Target, the ribosome-associated translation inhibitor RaiA from Gemmatimonadota: MDVPPEIAFRGLEPTDALKSRILEGIDDLEEVHSRMVSCRVVVEDTTPGRTSGKVFRVRVDVGIPGNSLVVDWKPETDDDVVDADQAIRNAFSVARRRLRKAGEKTRAGL

Starting binder, a nanobody: QVQLQESGGGLVQAGGSLRLSCAASGNTESIFIMGWYRQAPGKEREFVAAIFRNGYTEYADSVKGRFTISRDNAKNTVYLQMNSLKPEDTAVYYCASTRRKYWGQGTQVTVSS

The predicted pose of the binder on its target:
């Protein structure tokens, strides 16, 4: 990846721990697909104004030659609500799996 | 296969400076992100700074403005310039690469008041 990553936090302050988690995630994606062109990560506090807990959304946009891959992770139910660190890990886990599959399709000529 | 070797640690008075080095050898073309982490006695290892192959840098808030990470591609070496050192910076400093998959042995930094 030759382009600087874009890392944004919306509705929360970045912390050293969250920055480190995102860097680990980006590094994991590069390991899976060495031809990654770009990566944009947005962590957002989307907590509805009527709830007492925090609700996080994590978007990972990955550019690869000839295509792009977007993961837009958010909890599916109230029981799946997690902190920002876990939300980041979940989003990158999904992105890693999809990026690996994209690499397999390329080798197979799809 | 990447080997990392830290150097440049030592004892320094508060307000002083040190420059750490991390020399990488082996398959260094596979290294995308290089970073510095530190661990003080009884504490968890914490992020300090990182540099991407393209020169992009990130810093922990506690060191921003005092520490500068840089690299020399010809030498496969990453540096950490540490200025305005405080006793709180006392730790073993580790160089790491590729999701902390490769770690150095660590170099001790001690800042006396």

The site is a largely acidic helical stretch of the target, from D16 to E31, together with the nearby N-terminal segment. Target M1, P4, P5, L23 and I26 offer nonpolar surface, while E24, D27, D28, E30 and E31 carry negative charge. The starting binder meets the nonpolar surface with F32, F47, F52 and Y56, and the acids with R99, R100 and K101. Numbering is sequential along each chain, not by an antibody scheme.

All structures and changes in binding here come from computation, not measurement. Each trial adds mutations to the baseline, the best design so far, and is judged against it.

Is predicted binding to the target diminished in the I33V variant? Yes, diminished. Binder I33, in CDR1, rests against target D27. Valine is only one carbon smaller, yet the variant cannot be placed reliably on the target, so its new contacts are unknown. The starting design remains the baseline.

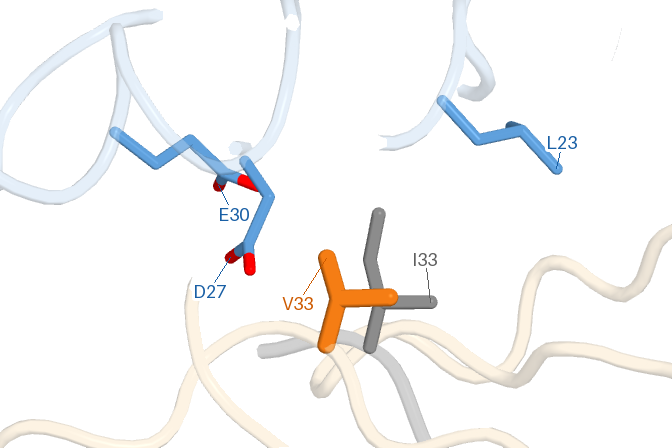
I33V near target L23, D27 and E30, with the old side chain in gray, the new one in orange and target residues in blue. Dashes in these pictures mark polar contacts in a single prediction; the text counts only contacts that most of the models share.

Is the I33Q/R100G variant predicted to be the better binder? No, it is predicted to be far worse. Glutamine puts a polar group where I33 meets target D27, and glycine removes the CDR3 side chain that forms a salt bridge with target E24. No dependable structure emerges, and either mutation could be responsible. Neither is kept.

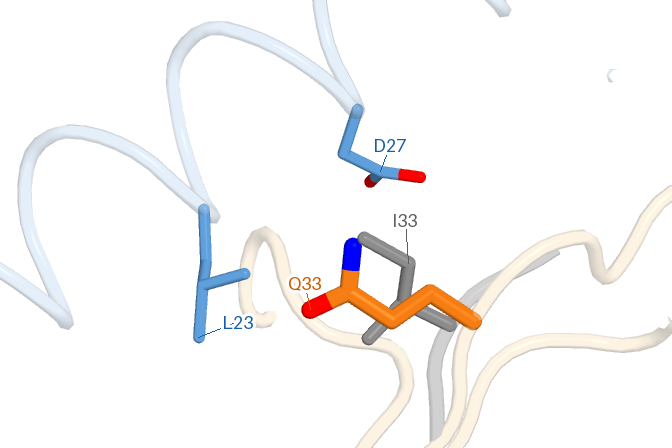
I33Q beside target L23 and D27.

Up, down, or flat: predicted binding after F32Y/F52Y? Sharply down. In the baseline, F32 in CDR1 touches target M1 and E30, while F52 in CDR2 lies against target M1, P5, L23 and I26. A hydroxyl may be costly to bury in that nonpolar patch, but the variant's placement is uncertain and the two mutations are not separated. Both phenylalanines stay.

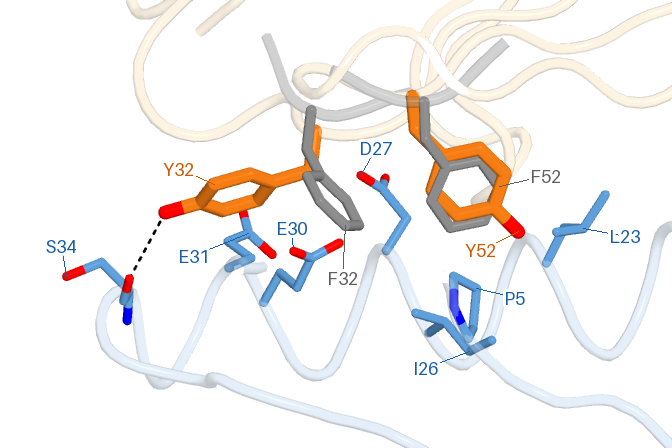
F32Y/F52Y with target P5, L23, I26, D27 and E30.

Does I33Y/Y56F reduce how well the binder is expected to hold onto the target? Yes, greatly. Position 33 gains a bulky ring beside target D27, and CDR2 residue Y56, which lies on target P4 and P5, loses its hydroxyl. Crowding at 33 is plausible, though there is no trustworthy complex to confirm it. The baseline is unchanged.

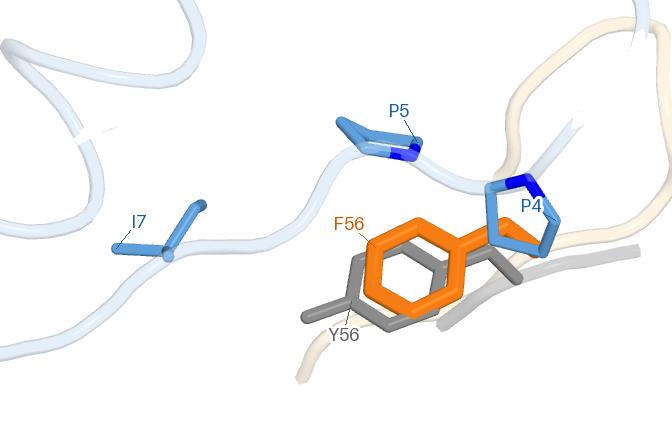
Y56F beside target P4, P5 and I7.

Is computed binding diminished in the T98Y variant? No, it is enhanced. T98 in CDR3 only grazes target D27, whereas tyrosine lies against L23, E24 and D27. Its neighbours shift too: binder R99 gains a salt bridge to target E30, and binder K101 gains one to target E24. Binder R100 leaves the like charge of target R21, though both binder arginines give up some packing. The benefit may come from the ring, the rearranged loop or both. T98Y joins the baseline.

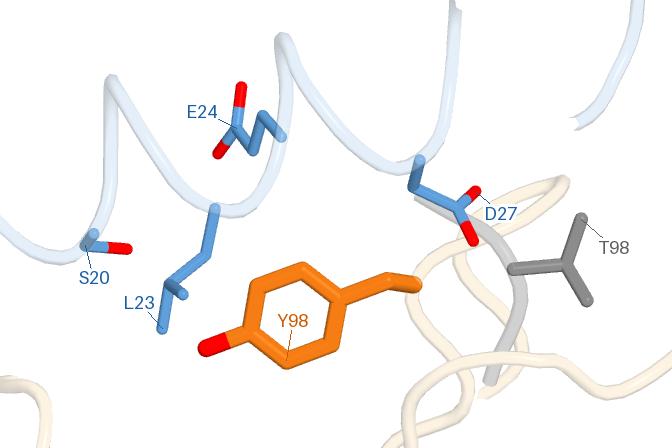
T98Y with target S20, L23, E24 and D27.

Is I33V/Y98A predicted to be the better binder here? No, predicted worse. Of the tyrosine's contacts, alanine keeps only target D27. Binder V33 still touches that aspartate, and both V33 and F32 gain backbone hydrogen bonds to it. However, F32 loses its packing with target M1 and D27, and binder Y37 loses a hydrogen bond to target S20. The losses seem to outweigh the gains, with neither mutation singled out, and the pair is dropped.

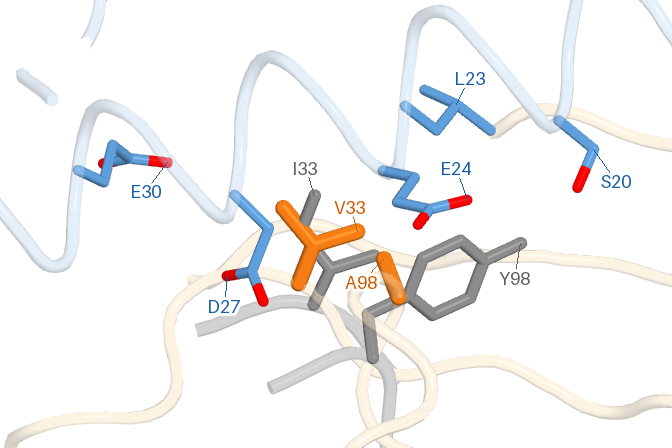
I33V/Y98A with target S20, L23, E24, D27 and E30.

Up, down, or flat: modelled binding after F52S/R99Y? Far down. Serine takes the ring at 52 off the target's nonpolar patch, and tyrosine removes the charge that pairs binder R99 with target D27 and E30. Either loss could matter, and the variant has no convincing position on the target. The baseline stands.

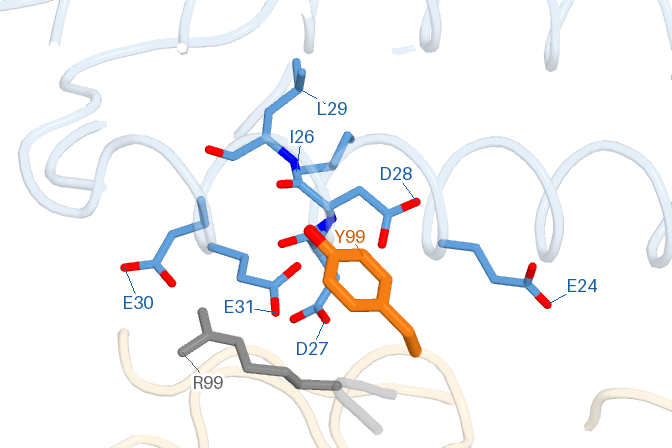
R99Y, with the variant laid onto the earlier design's pose, near target E24, D27, D28, E30 and E31.

Does R99S alone loosen the binder's predicted hold? Yes, the hold is reduced. Serine keeps the backbone hydrogen bond to target D27 and adds one from its side chain, but gives up the salt bridges to D27 and E30 and the contact with E31. A bridge to target E24 also passes from binder K101 to R100. In this setting the new bond apparently does not repay the losses, so R99 stays.

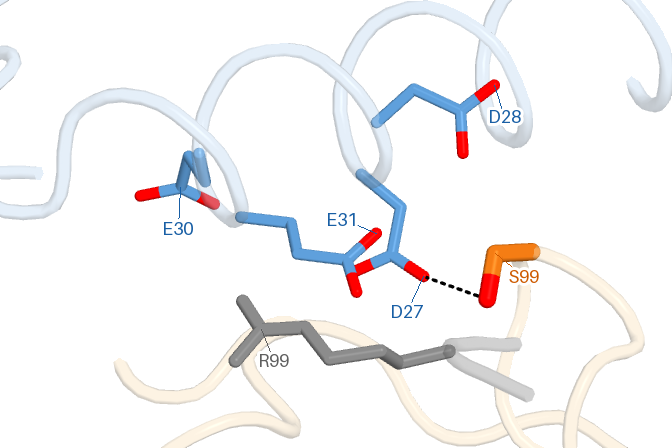
R99S with target D27, D28, E30 and E31.

Is predicted binding diminished by I33V now that the baseline carries Y98? Yes, severely. The side chain next to target D27 is again shortened, and again no reliable complex results. Two isolated tests suggest that isoleucine's extra reach matters, and I33 is retained.

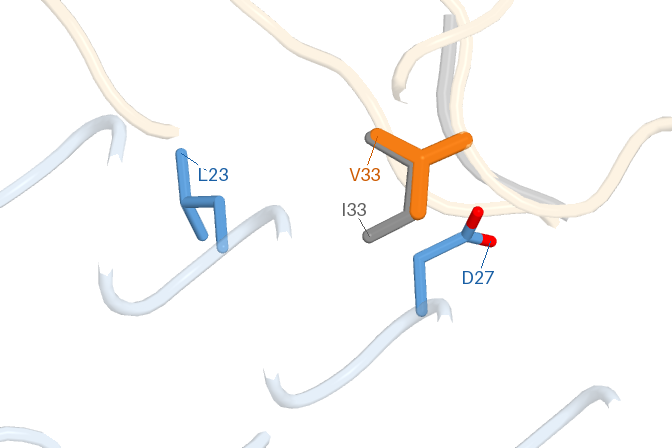
I33V beside target L23 and D27.

Is the Y98Q variant predicted to bind better? No, worse. Glutamine touches target D27 but not L23 or E24, and binder R99 loses its bridge to target E30. A flexible polar side chain seems to surrender the ring's contacts without bringing any in return. Y98 stays.

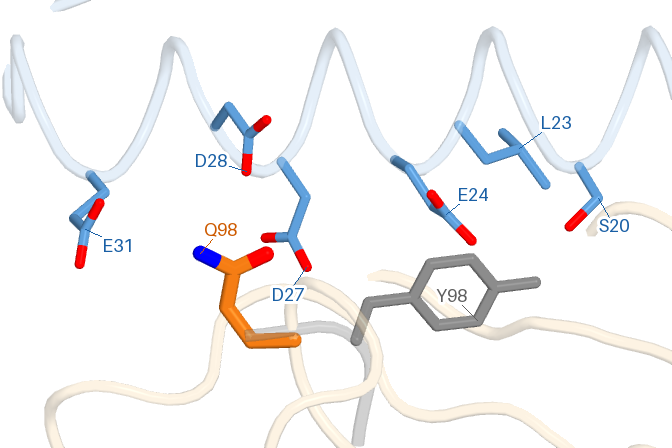
Y98Q among target S20, L23, E24, D27, D28 and E31.

Up, down, or flat: computed binding after F32L/R99S? Steeply down. The pair replaces the ring touching target M1, D27 and E30 and the arginine bridging to D27 and E30. R99S is already unfavorable alone on this baseline, and leucine appears to add to the cost here, but the structure is too uncertain to show how. The baseline is unchanged.

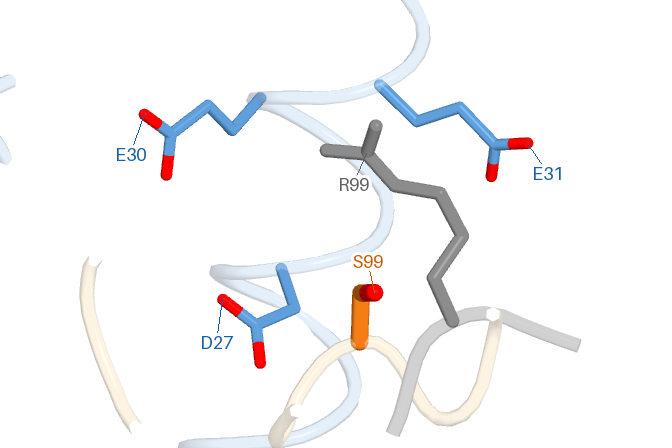
R99S near target D27, E30 and E31.

Does F32N/R53K reduce the binder's expected hold on the target? Yes, it does. Asparagine hydrogen-bonds to target D27 and E30 in place of the ring's packing, leaving M1 behind. In CDR2, R53 only brushes target E30, and lysine finds no lasting partner. Binder R99 swaps its bridge from target E30 to E31. Lost nonpolar contact at 32 is a possible cause, though it is not isolated. Neither mutation is kept.

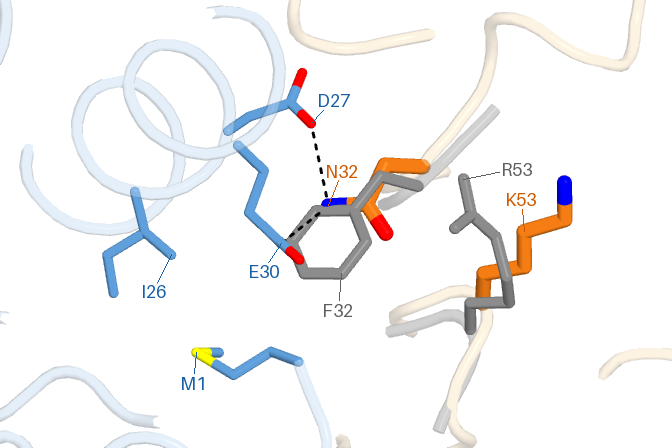
F32N/R53K with target M1, I26, D27 and E30.

Is modelled binding diminished in the I33N variant? Yes, diminished. Asparagine forms hydrogen bonds to target D27 and E30, but neighbouring binder F32 comes away from target M1, D27 and E30. I33 may therefore support the fit of CDR1 in a way that new hydrogen bonds cannot replace. It stays in the baseline.

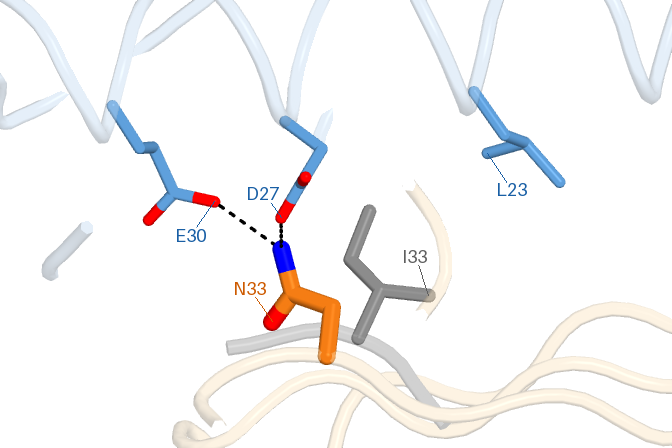
I33N beside target L23, D27 and E30.

Is F32L/Y98A predicted to be the better binder here? Yes, predicted better. Leucine touches target E30 and makes a backbone hydrogen bond to D27, while alanine sits against target L23 and D27. Binder I33 now reaches target L23 and I26 and gains its own backbone bond to D27. This comes despite lost links from binder Y37, R99 and K101 to target S20, E30 and E24, respectively. Each mutation has fared poorly with another partner, so the two smaller side chains may together let the loops settle against the helix. Both enter the baseline.

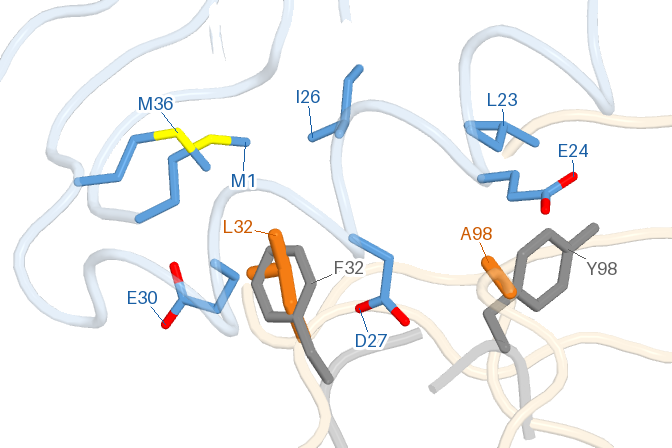
F32L/Y98A with target M1, L23, E24, I26, D27 and E30.

Up, down, or flat: predicted binding after T28I/R99S? Up. Binder position 28, in CDR1, has no lasting contact before or after, so the contacts do not explain any part it plays. S99 gives up the arginine's contacts with target D28 and E31 but adds a side-chain hydrogen bond to D27. Binder A98 gains a backbone bond to that aspartate as L32 loses one, and binder R100 settles against target E24. Serine may be more affordable now because R99 has no salt bridges left to lose, though T28I could also contribute. Both are carried forward.

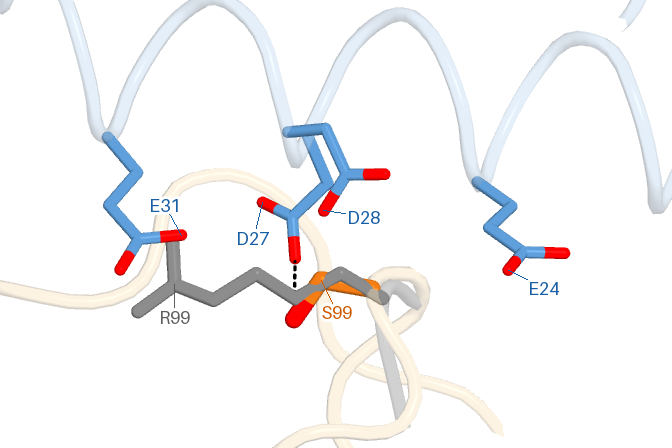
R99S with target E24, D27, D28 and E31.

Does N54G/S99K weaken the binder's predicted grip? Yes, the grip is reduced. Glycine removes the hydrogen bond from N54, in CDR2, to the backbone of target V3. Lysine gains salt bridges to target D28 and E31 but lacks serine's side-chain bond to D27, and binder R100 loses its hydrogen bond to target S20 and its packing with E24. The added charge pairs apparently cannot cover these losses, and the baseline stands.

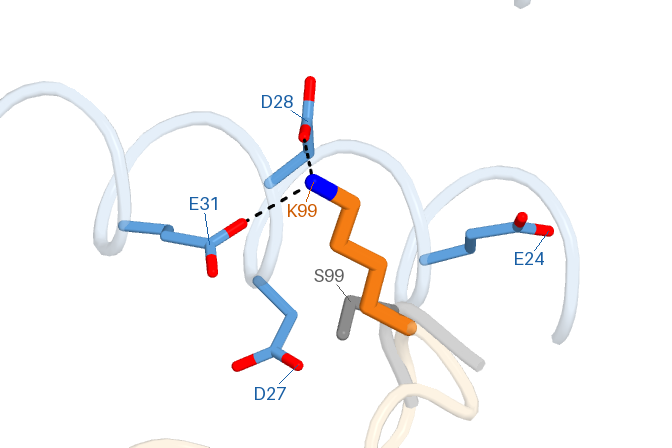
S99K with target E24, D27, D28 and E31.

Is computed binding diminished in the Y56E/R100W variant? Yes, diminished. Glutamate touches target P4 but no longer P5. Tryptophan finds no steady partner where arginine bonds to target S20 and E24. Binder N54 also loses its bond to target V3, although binder L32 picks up target M1. Both mutations shed contacts, so either may be at fault, and neither is kept.

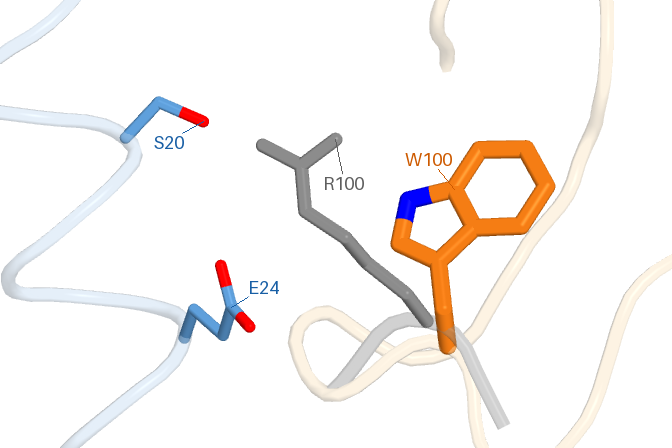
R100W near target S20 and E24.

Is I33Y/A98M predicted to be the better binder? No, far worse. Binder I33 and A98 both lie against target L23 and D27 and make backbone bonds to D27. Enlarging both may overfill this shared space, but the variant cannot be positioned with any certainty. The baseline is retained.

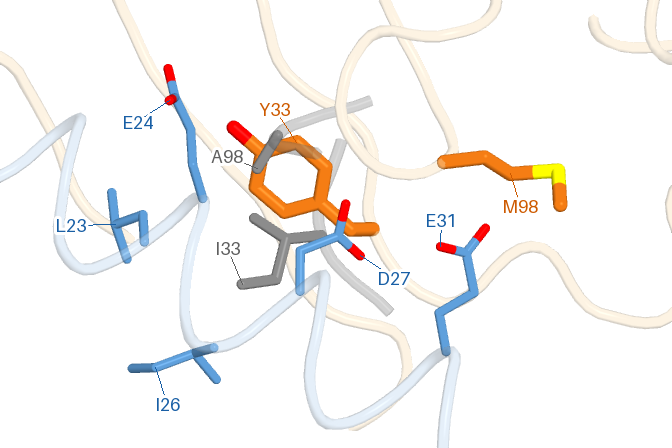
I33Y/A98M with target L23, E24, I26, D27 and E31.

The best design overall carries T28I/F32L/T98A/R99S. It is predicted to bind far better than the starting design, and its interface is modelled with confidence.

Its sequence: QVQLQESGGGLVQAGGSLRLSCAASGNIESILIMGWYRQAPGKEREFVAAIFRNGYTEYADSVKGRFTISRDNAKNTVYLQMNSLKPEDTAVYYCASASRKYWGQGTQVTVSS

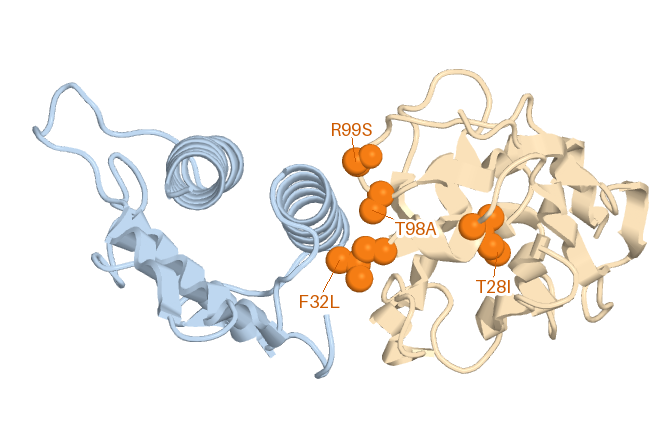
The whole final complex, with the target in pale blue, the binder in pale orange and the side chains that differ from the start as orange spheres.

The predictions favor a binder that fits closely around target L23 and D27, pairing nonpolar contact with hydrogen bonds to the aspartate, many of them from the backbone. Binder position 33 favors isoleucine, as every variant with a smaller, polar or aromatic residue there does worse. Positions 32, 98 and 99 are best chosen together. Leucine, alanine and serine do best, alongside I28, yet with tyrosine at 98 the predictions prefer F32 and R99.

Around this core, the favored design keeps aromatic F47, F52 and Y56 against the target's helix and N-terminal segment, and N54 bonded to the backbone of target V3. Binder R53, D61, R100 and K101 form salt bridges with target E30, K19, E24 and E31, respectively. None of these binder positions is tested alone, so their importance is inferred. The predictions argue against enlarging 33 and 98 together, trading nonpolar contact for polar side chains, and assuming that another salt bridge to this acidic helix will make up for hydrogen bonds and packing lost elsewhere.